# Designing a minibinder against a putative Se/S carrier domain

The target is a putative Se/S carrier protein-like domain-containing protein from Clostridia, and this sequence may be just one domain of it.

Target: MTILAVFRSRAQCMDYAGRLYKYGVAAQTVSAPKEAHIGCGLCVRFDSAAFVRAQAVLRLGRYSAFKGFYKMEYRNGRPVVAPYSAVYGG

The binder is a helical miniprotein of 91 residues.

Starting design: ESLKKAAKKAVKAAAKAFKGKKARANLRNLYKSVVEAFNELEDDEDLSEEDRALQNFLVELANGVFEGLEADDDEENAAFLKEMERKLDAL

Here is the predicted structure of the unmutated complex.
């Protein structure tokens, strides 16, 4: 399952991607789907298996422009994004 | 224009990353160059096609240097840098 970390700041998005590299999380910085109408148009994409580590890295960075984690799927050839919360009790 | 200058600076940092003894420090310097380039973009504006291409170039450069340092193949790394320089000239 594909997870997107969405930011309002391109600089914060790339800084987060770099920290993910530093801590061994396989992630890519990608353009956000326009149909989703989210963020600054740049986000970080990674597999849901890495979510716990990705979330820990996010907290270390204290990113003021962070909007949230989203899941992305394709339905009828169109990207569908929805808020992703694997945080139990959250 | 200033984003393209930042991209040239990032390519030079990538070349140093492949030559240096301190790969992590050199990779961090490349990363800083990319963040500085992104700080020159307005976060609320749609990017022009040219600026979007430069944004994508910087992402590809950073990803490729990281992978190249792990593979540690001098011939592939040199070829990667040559291709990135070619792409930058085409932008």
């Amino acid at each position: 399952m594909t997870i997107l970390a969405v930011f309002r700041s391109r600089a914060q998005c790339m800084d987060y991607a770099g920290r993910l590299y530093k801590y061994g999380v396989a992630a890519q910085t990608v353009s956000a789907p326009k149909e989703a109408h989210i963020g600054c148009g740049l986000c970080v994409r990674f597999d849901s298996a890495a979510f716990v580590r990705a979330q820990a890295v996010l907290r270390l960075g204290r990113y003021s422009a962070f909007k949230g984690f989203y899941k992305m799927e394709y339905r009828n050839g169109r990207p569908v994004v929805a808020p992703y919360s694997a945080v139990y009790g959250g | 224009e200033s984003l393209k200058k930042a991209a040239k600076k990032a390519v030079k940092a990538a070349a140093k990353a492949f030559k240096g003894k301190k790969a992590r420090a050199n990779l961090r310097n490349l990363y800083k160059s990319v963040v500085e380039a992104f700080n020159e973009l307005e976060d609320d504006e749609d990017l022009s096609e040219e600026d979007r291409a430069l944004q994508n170039f910087l992402v590809e450069l950073a990803n490729g240097v990281f992978e190249g340092l792990e593979a540690d193949d001098d011939e592939e790394n040199a070829a990667f840098l040559k291709e990135m320089e070619r792409k930058l000239d085409a932008l």

The target's site centres on a helix bearing Arg10, Ala11, Met14, Asp15, Ala17, Gly18, Arg19, Tyr21 and Lys22. Around it lie strand residues Thr29 and Leu42 and loop residues Arg8, Ser9, Ala27, Gly39 and Cys40.

Every complex here is modelled, and every binding outcome is a prediction, not a measurement. Each round edits the best design so far and is judged against it. Edited residues always belong to the binder, and the partners they touch to the target.

## Round 1: R24E/E60D

The starting design has no reliable placement, so Arg24 in helix 2 and Glu60 in helix 3 have no known partners. What do a charge reversal and a shorter acid do?

Predicted binding is stronger, and both edits carry forward. Neither new residue touches the target steadily, so contacts do not explain the gain.

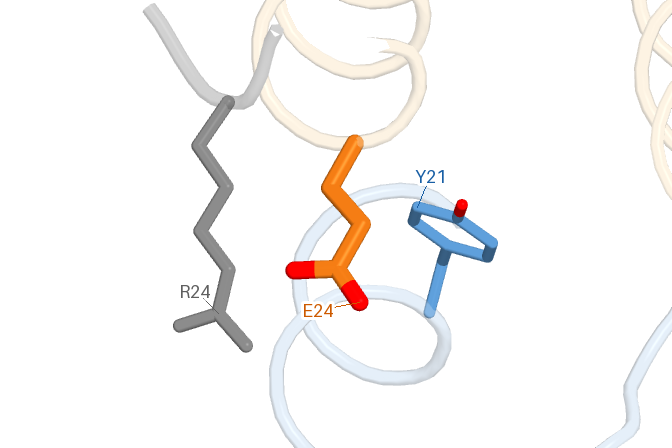
R24E near target Tyr21, with the old side chain gray, the new one orange and the target blue. Each close-up shows one of several predicted models, with close polar atoms joined by dashes; the text counts only contacts that most of the models share.

## Round 2: R28Y/R52Q/Q55F

Arg28 in helix 2 sits near the like charge of target Lys22. In helix 3, Arg52 has no steady partner, while Gln55 hydrogen-bonds to Arg10 and packs against it and Leu42. How does replacing all three fare?

Predicted binding is far weaker, and no dependable complex forms. Losing Gln55's hydrogen bond may matter in this design, but no edit is isolated.

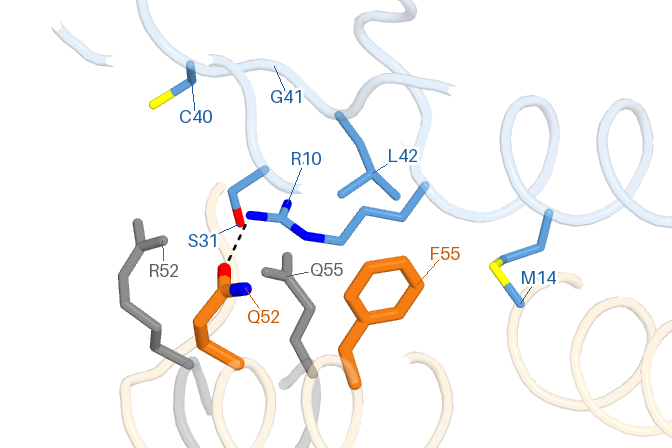
Q55F and R52Q with target Arg10, Met14 and Leu42.

## Round 3: L47P/A53D

Loop residue Leu47 lies against target Arg10, and Ala53 in helix 3 has no steady contact. What follows from a proline and an acid?

The pair weakens predicted binding and leaves the placement uncertain. Either a stiffer loop or aspartate's poor fit in helices could be responsible.

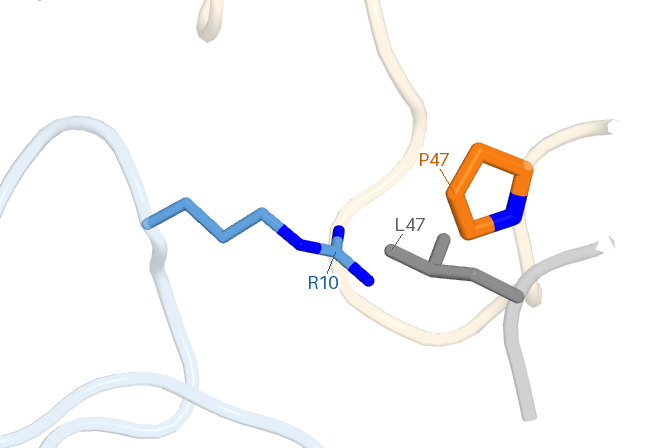
L47P beside target Arg10.

## Round 4: V34I/F38M/Q55F

In helix 2, Val34 touches target Met14, and Phe38 covers Arg10, Ala11, Met14 and Leu42. Gln55 holds Arg10 and Leu42. What happens when all three are reshaped?

Much weaker binding is predicted, with no settled pose. Changing neighbouring side chains together may spoil their joint fit.

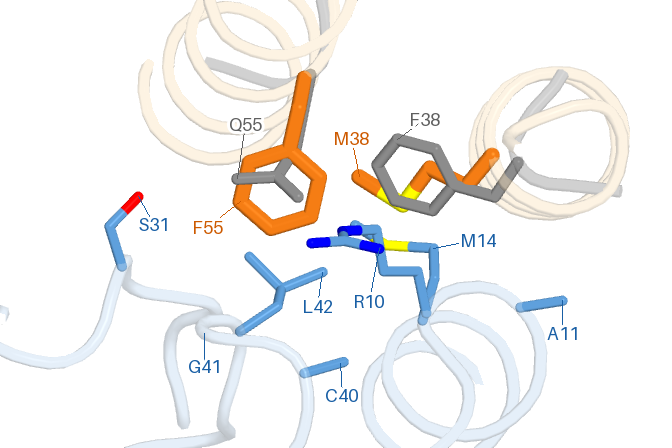
F38M and Q55F, laid onto the earlier pose, with target Arg10, Ala11, Met14 and Leu42.

## Round 5: R28Y/V34I/Q55F

Arg28 is near target Lys22, Val34 on Met14, and Gln55 on Arg10 and Leu42. How do these familiar edits behave together?

Predicted binding again becomes far weaker, and the binder finds no reliable position. Q55F is common to rounds 2, 4 and 5, but always in company.

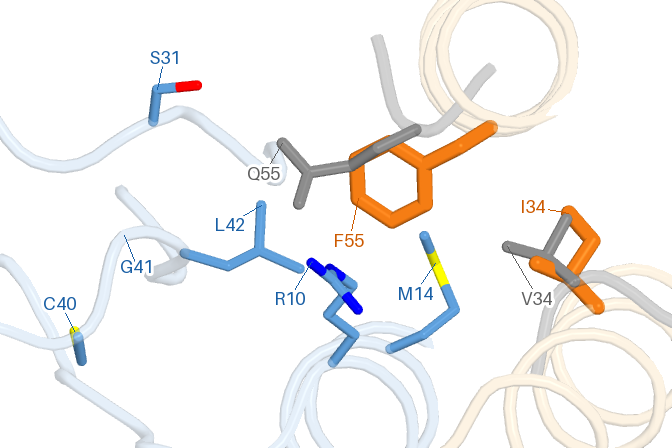
Q55F and V34I with target Arg10, Met14 and Leu42.

## Round 6: F38A/Q55S/N63D

Phe38 and Gln55 share target Arg10 and Leu42, while Asn63 in helix 3 hydrogen-bonds to Thr29's backbone. What do two smaller residues and an acid bring?

They bring far weaker predicted binding and no trustworthy pose. Alanine and serine probably leave a gap, and aspartate lacks asparagine's hydrogen-bond donor.

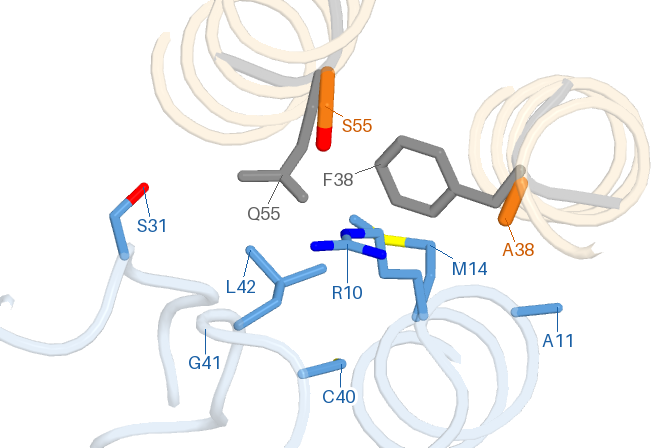
F38A and Q55S, laid onto the earlier pose, with target Arg10, Ala11, Met14 and Leu42.

## Round 7: R28Y/R52Q/F66K

Arg28 faces target Lys22, Arg52 has no steady partner, and Phe66 in helix 3 rests on Tyr21. Which way does this trio go?

Binding is predicted to be stronger, and all three edits stay. Tyr28 packs against Gly18 and Lys22, plausibly replacing repulsion with a fitted surface. Lys66 still lies on Tyr21 and adds a hydrogen bond to Ala27's backbone, while the binder's Tyr31 also reaches Tyr21. Gln52 makes no steady contact. Round 2 differs only in having Q55F instead of F66K, so the accompanying edit matters.

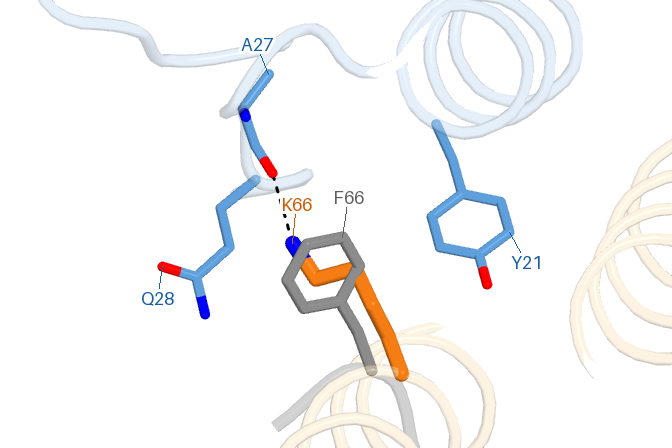
F66K with target Tyr21, Ala27 and Gln28.

## Round 8: A7L/F38M/A53D

Ala7 in helix 1 and Ala53 have no steady partners, whereas Phe38 spans target Arg10, Ala11, Met14 and Leu42. What does this set do?

Predicted binding weakens. Leu7 and Asp53 gain no partners, and Met38 misses Ala11. The binder's Gln55 picks up Leu42, but its Val59 loses Leu42 and its Tyr31 loses Tyr21. Looser packing may be the cause, though A53D also appears in round 3's decline.

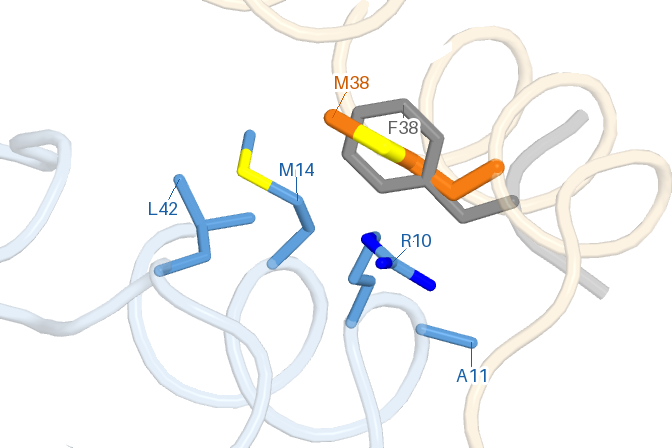
F38M with target Arg10, Ala11, Met14 and Leu42.

## Round 9: L41G

Loop residue Leu41 leans on target Arg10. What does removing its side chain do?

The result is weaker predicted binding. Gly41 has no steady contact, which suggests that Arg10's long side chain benefits from nonpolar cover. Glycine may also loosen the loop.

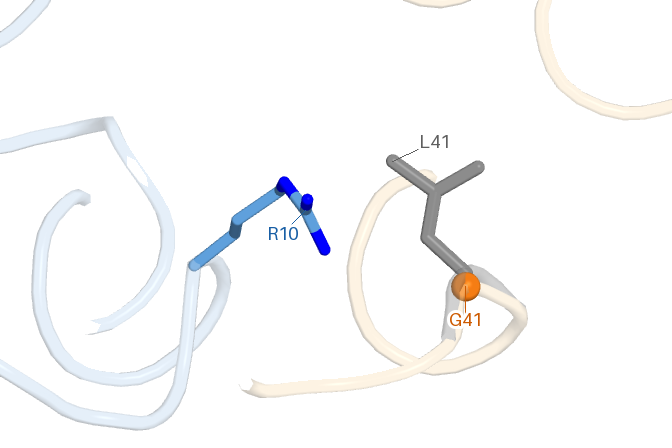
L41G beside target Arg10.

## Round 10: L27V/F38M/Q55F/L69F

Leu27 in helix 2 touches target Tyr21, Phe38 covers the patch around Met14, Gln55 hydrogen-bonds to Arg10, and Leu69 in helix 3 has no steady partner. How do four nonpolar replacements fare?

Predicted binding is stronger, and all four carry forward. Val27 keeps Tyr21, which Phe69 grazes. Met38 covers Arg10, Ala11 and Met14, and Phe55 packs against Arg10. The binder's Asp43 now packs and forms a salt bridge with Arg10 and hydrogen-bonds to Ala11's backbone, plausibly outweighing lost packing of binder Glu24 on Tyr21 and Val59 on Thr29. The value of F38M and Q55F seems to depend on their surroundings.

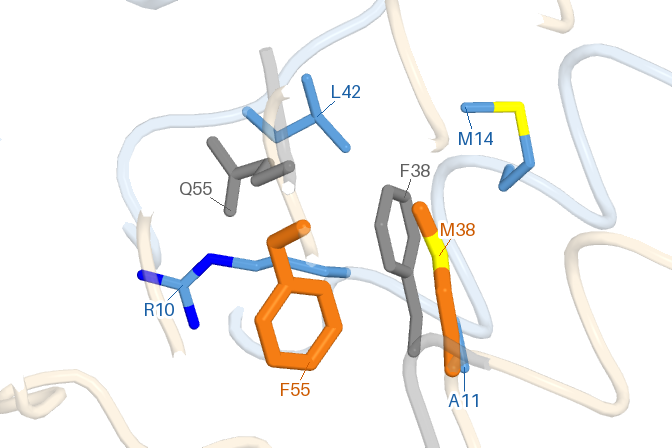
F38M and Q55F with target Arg10, Ala11, Met14 and Leu42.

## Round 11: E24I/Y28M/E67R

Glu24 grazes target Tyr21, Tyr28 covers Gly18, Arg19 and Lys22, and Glu67 in helix 3 has no steady partner. What comes of swapping them?

Far weaker binding is predicted. Ile24 packs on Tyr21 and binder Phe55 gains Leu42, but Met28 misses Arg19 and Arg67 finds no partner. The binder's Asp43 loses its round 10 contacts, a likely cost far from the edits.

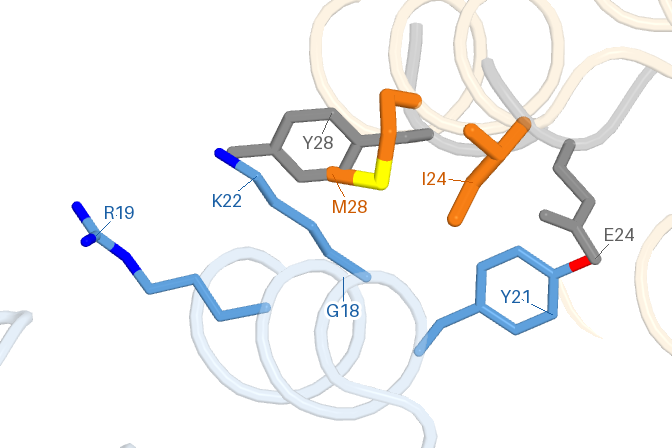
Y28M and E24I with target Gly18, Arg19, Tyr21 and Lys22.

## Round 12: V27A/E67G

Val27 sits against target Tyr21, and Glu67 has no steady contact. What happens when both shrink?

Predicted binding becomes much weaker, without a dependable pose. Alanine offers Tyr21 less surface, and glycine may destabilize helix 3.

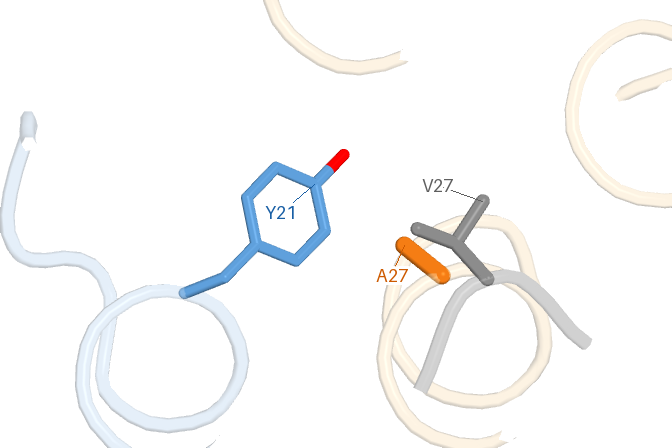
V27A beside target Tyr21.

## Round 13: E24Q/Y31I/F69N

Glu24 and Phe69 only brush target Tyr21, while Tyr31 in helix 2 lies across Met14, Ala17 and Gly18. How does this combination do?

It makes predicted binding far weaker and the placement unreliable. Small residues such as Ala17 and Gly18 leave room for a flat ring, which isoleucine may fill poorly, though the other edits could contribute.

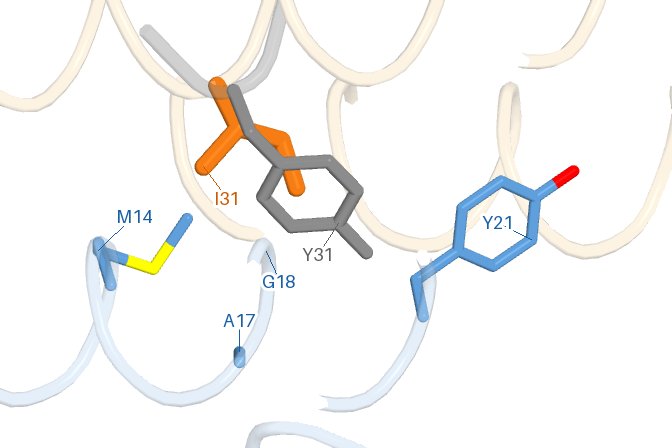
Y31I with target Met14, Ala17, Gly18 and Tyr21.

## Round 14: V27A

Val27 packs against target Tyr21. What does alanine do by itself?

Predicted binding is far weaker, again with no settled pose. This edit alone could account for round 12. Leucine and valine both serve here, so the position seems to need more nonpolar bulk than a methyl group.

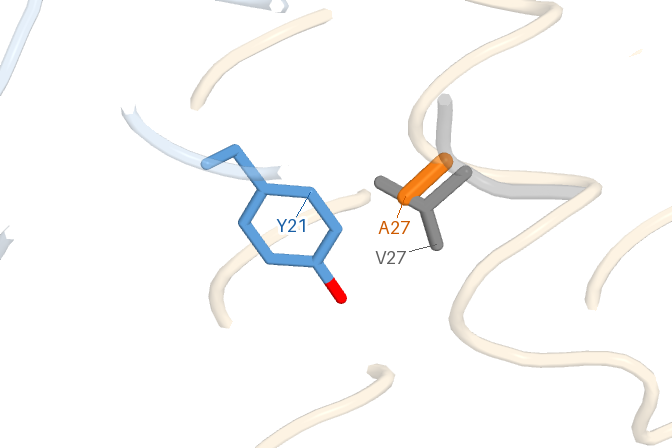
V27A beside target Tyr21.

## Round 15: Y31N/L47F/N63I

Tyr31 covers target Met14, Ala17 and Gly18, Leu47 touches Arg10, and Asn63 bonds to Thr29's backbone. What is the effect of exchanging all three?

Binding is predicted to be much weaker, and no convincing complex emerges. Asn31 lacks the broad ring and Ile63 cannot make a side-chain hydrogen bond, but their costs cannot be separated from that of Phe47.

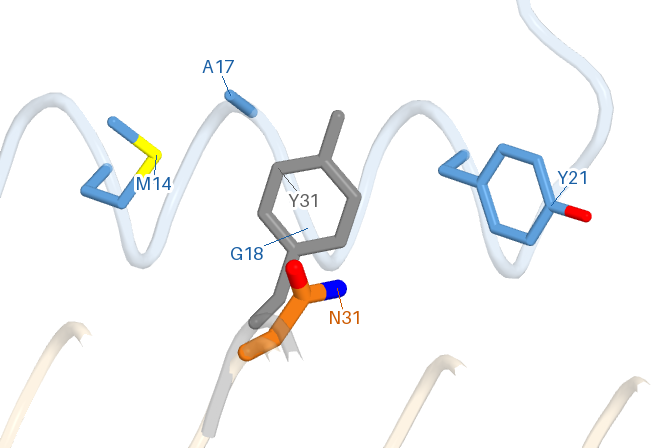
Y31N, laid onto the earlier pose, with target Met14, Ala17, Gly18 and Tyr21.

## Round 16: L47P

Leu47 rests on target Arg10. What does proline do on its own?

Predicted binding strengthens, and the edit is kept. Pro47 still packs on Arg10, so contacts alone do not explain the gain. Proline may steady the loop that carries binder Asp43. Round 3's decline could then reflect A53D or the earlier design.

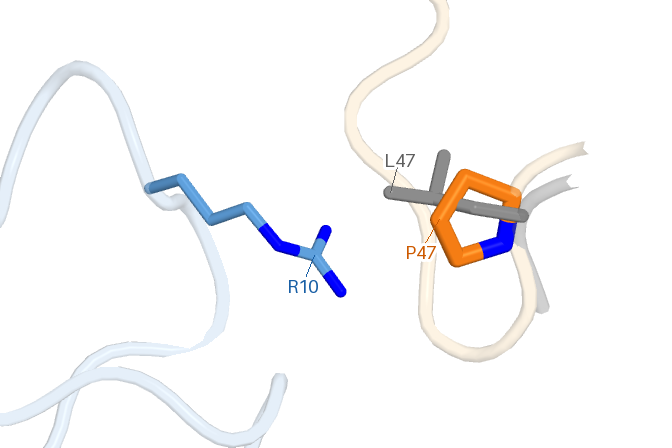
L47P beside target Arg10.

## Round 17: M38L/E45D/E49P/V59A

Met38 covers target Arg10, Ala11 and Met14, and loop residue Glu45 grazes Arg10 and Gly39. In helix 3, Glu49 has no steady partner and Val59 touches Met14 and Leu42. Where do these four edits lead?

They lead to far weaker predicted binding. Leu38 keeps the same partners, Asp45 brushes only Gly39, Pro49 has none, and Ala59 shifts to Thr29. Binder Glu67 gains a hydrogen bond to target Gln28, but binder Asp43 and Pro47 stop packing on Arg10, and Asp43 loses Ala11's backbone. Thinner packing and a displaced loop are plausible causes.

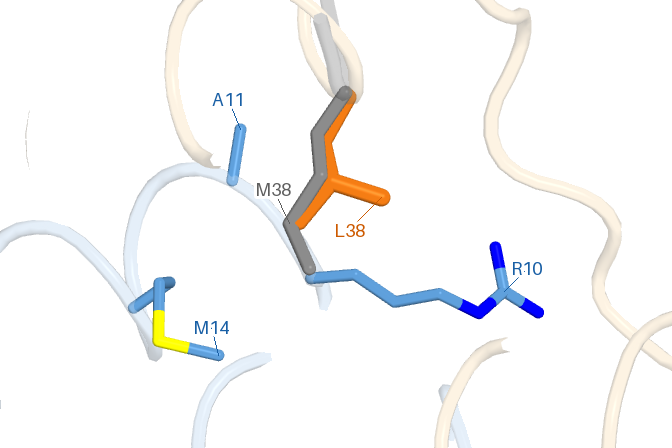
M38L with target Arg10, Ala11 and Met14.

## Round 18: E1M/V27A/V35T/A90R

Glu1 at the chain's start and Ala90 in helix 4 lack steady partners. Val27 touches target Tyr21, and Val35 in helix 2 touches Met14 and Asp15. How does this set fare?

Predicted binding is much weaker. Met1 and Arg90 gain no partners, while Ala27 keeps Tyr21 and binder Tyr31 joins it. Thr35 trades Met14 for Ala11 and hydrogen-bonds to Asp15's backbone, but binder Asp43 loses its round 10 contacts. Given round 14, V27A may be explanation enough.

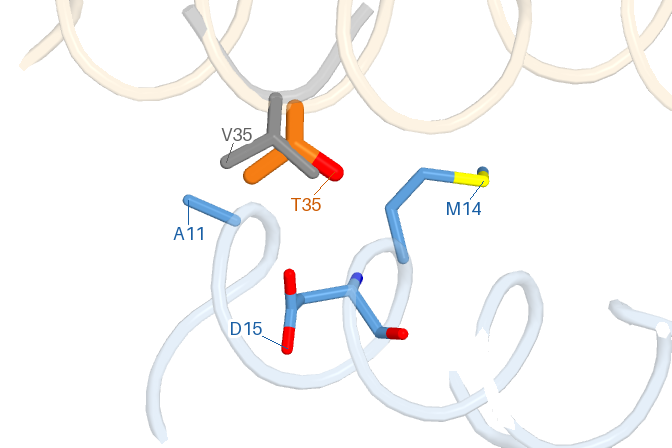
V35T with target Ala11, Met14 and Asp15.

## Round 19: E45D/F55G/F69D

Glu45 grazes target Arg10 and Gly39, Phe55 packs on Arg10, and Phe69 brushes Tyr21. What do two aspartates and a glycine do?

Far weaker binding is predicted. Asp45 has no steady contact, Gly55's backbone hydrogen-bonds to Arg10, and Asp69 bonds to Tyr21. The binder's Glu42 bonds to Ser9 and the backbones of Arg10 and Ala11, while its Asp43 loses Ser9 and Arg10's backbone. The new bonds apparently cannot offset lost packing and a glycine within helix 3.

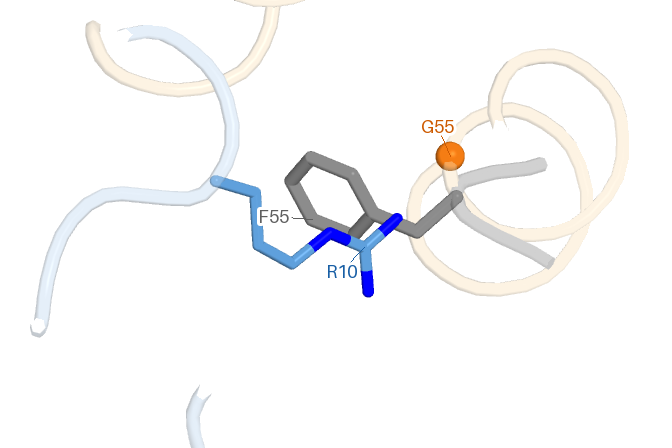
F55G beside target Arg10.

## The final design

The best design overall comes from round 16 and carries R24E/L27V/R28Y/F38M/L47P/R52Q/Q55F/E60D/F66K/L69F. Its predicted binding is far stronger than the starting design's, and its interface is modelled with confidence.

Final design: ESLKKAAKKAVKAAAKAFKGKKAEANVYNLYKSVVEAMNELEDDEDPSEEDQALFNFLVDLANGVKEGFEADDDEENAAFLKEMERKLDAL

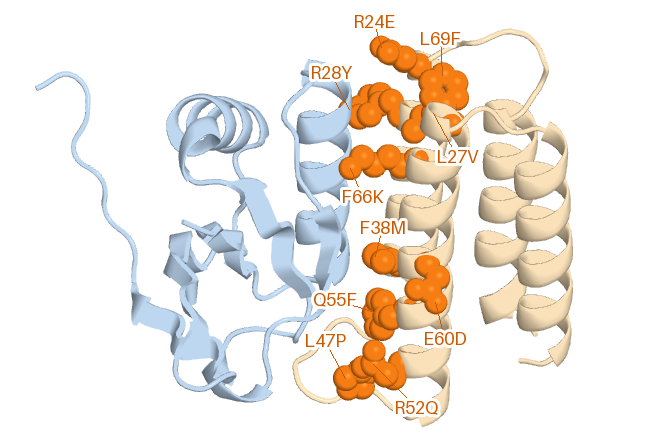
The whole final complex, with the target pale blue, the binder pale orange and side chains that differ from the start as orange spheres.

## What this target wants

The predictions favor a largely nonpolar face on binder helix 2. Val27 meets target Tyr21, the rings of Tyr28 and Tyr31 cover the stretch around Gly18, and Val34, Val35 and Met38 gather on Met14. From helix 3, Val59 packs on Met14 and Leu42, while Asn63 and Lys66 offer hydrogen bonds to the backbone at Thr29 and Ala27.

At target Arg10, they favor nonpolar cover from binder Met38, Pro47 and Phe55, together with an acid, Asp43, that pairs with its charge and bonds to Ser9 and the nearby backbone.

Single edits argue for proline at binder position 47, and against alanine at 27 or glycine at 41. Combined edits suggest, less firmly, avoiding small residues at 38, 55 and 59, aspartate at 53, loss of the ring at 31, and changes that dislodge Asp43. An added hydrogen bond does not guarantee stronger predicted binding, and the same edit can fare differently among different neighbours.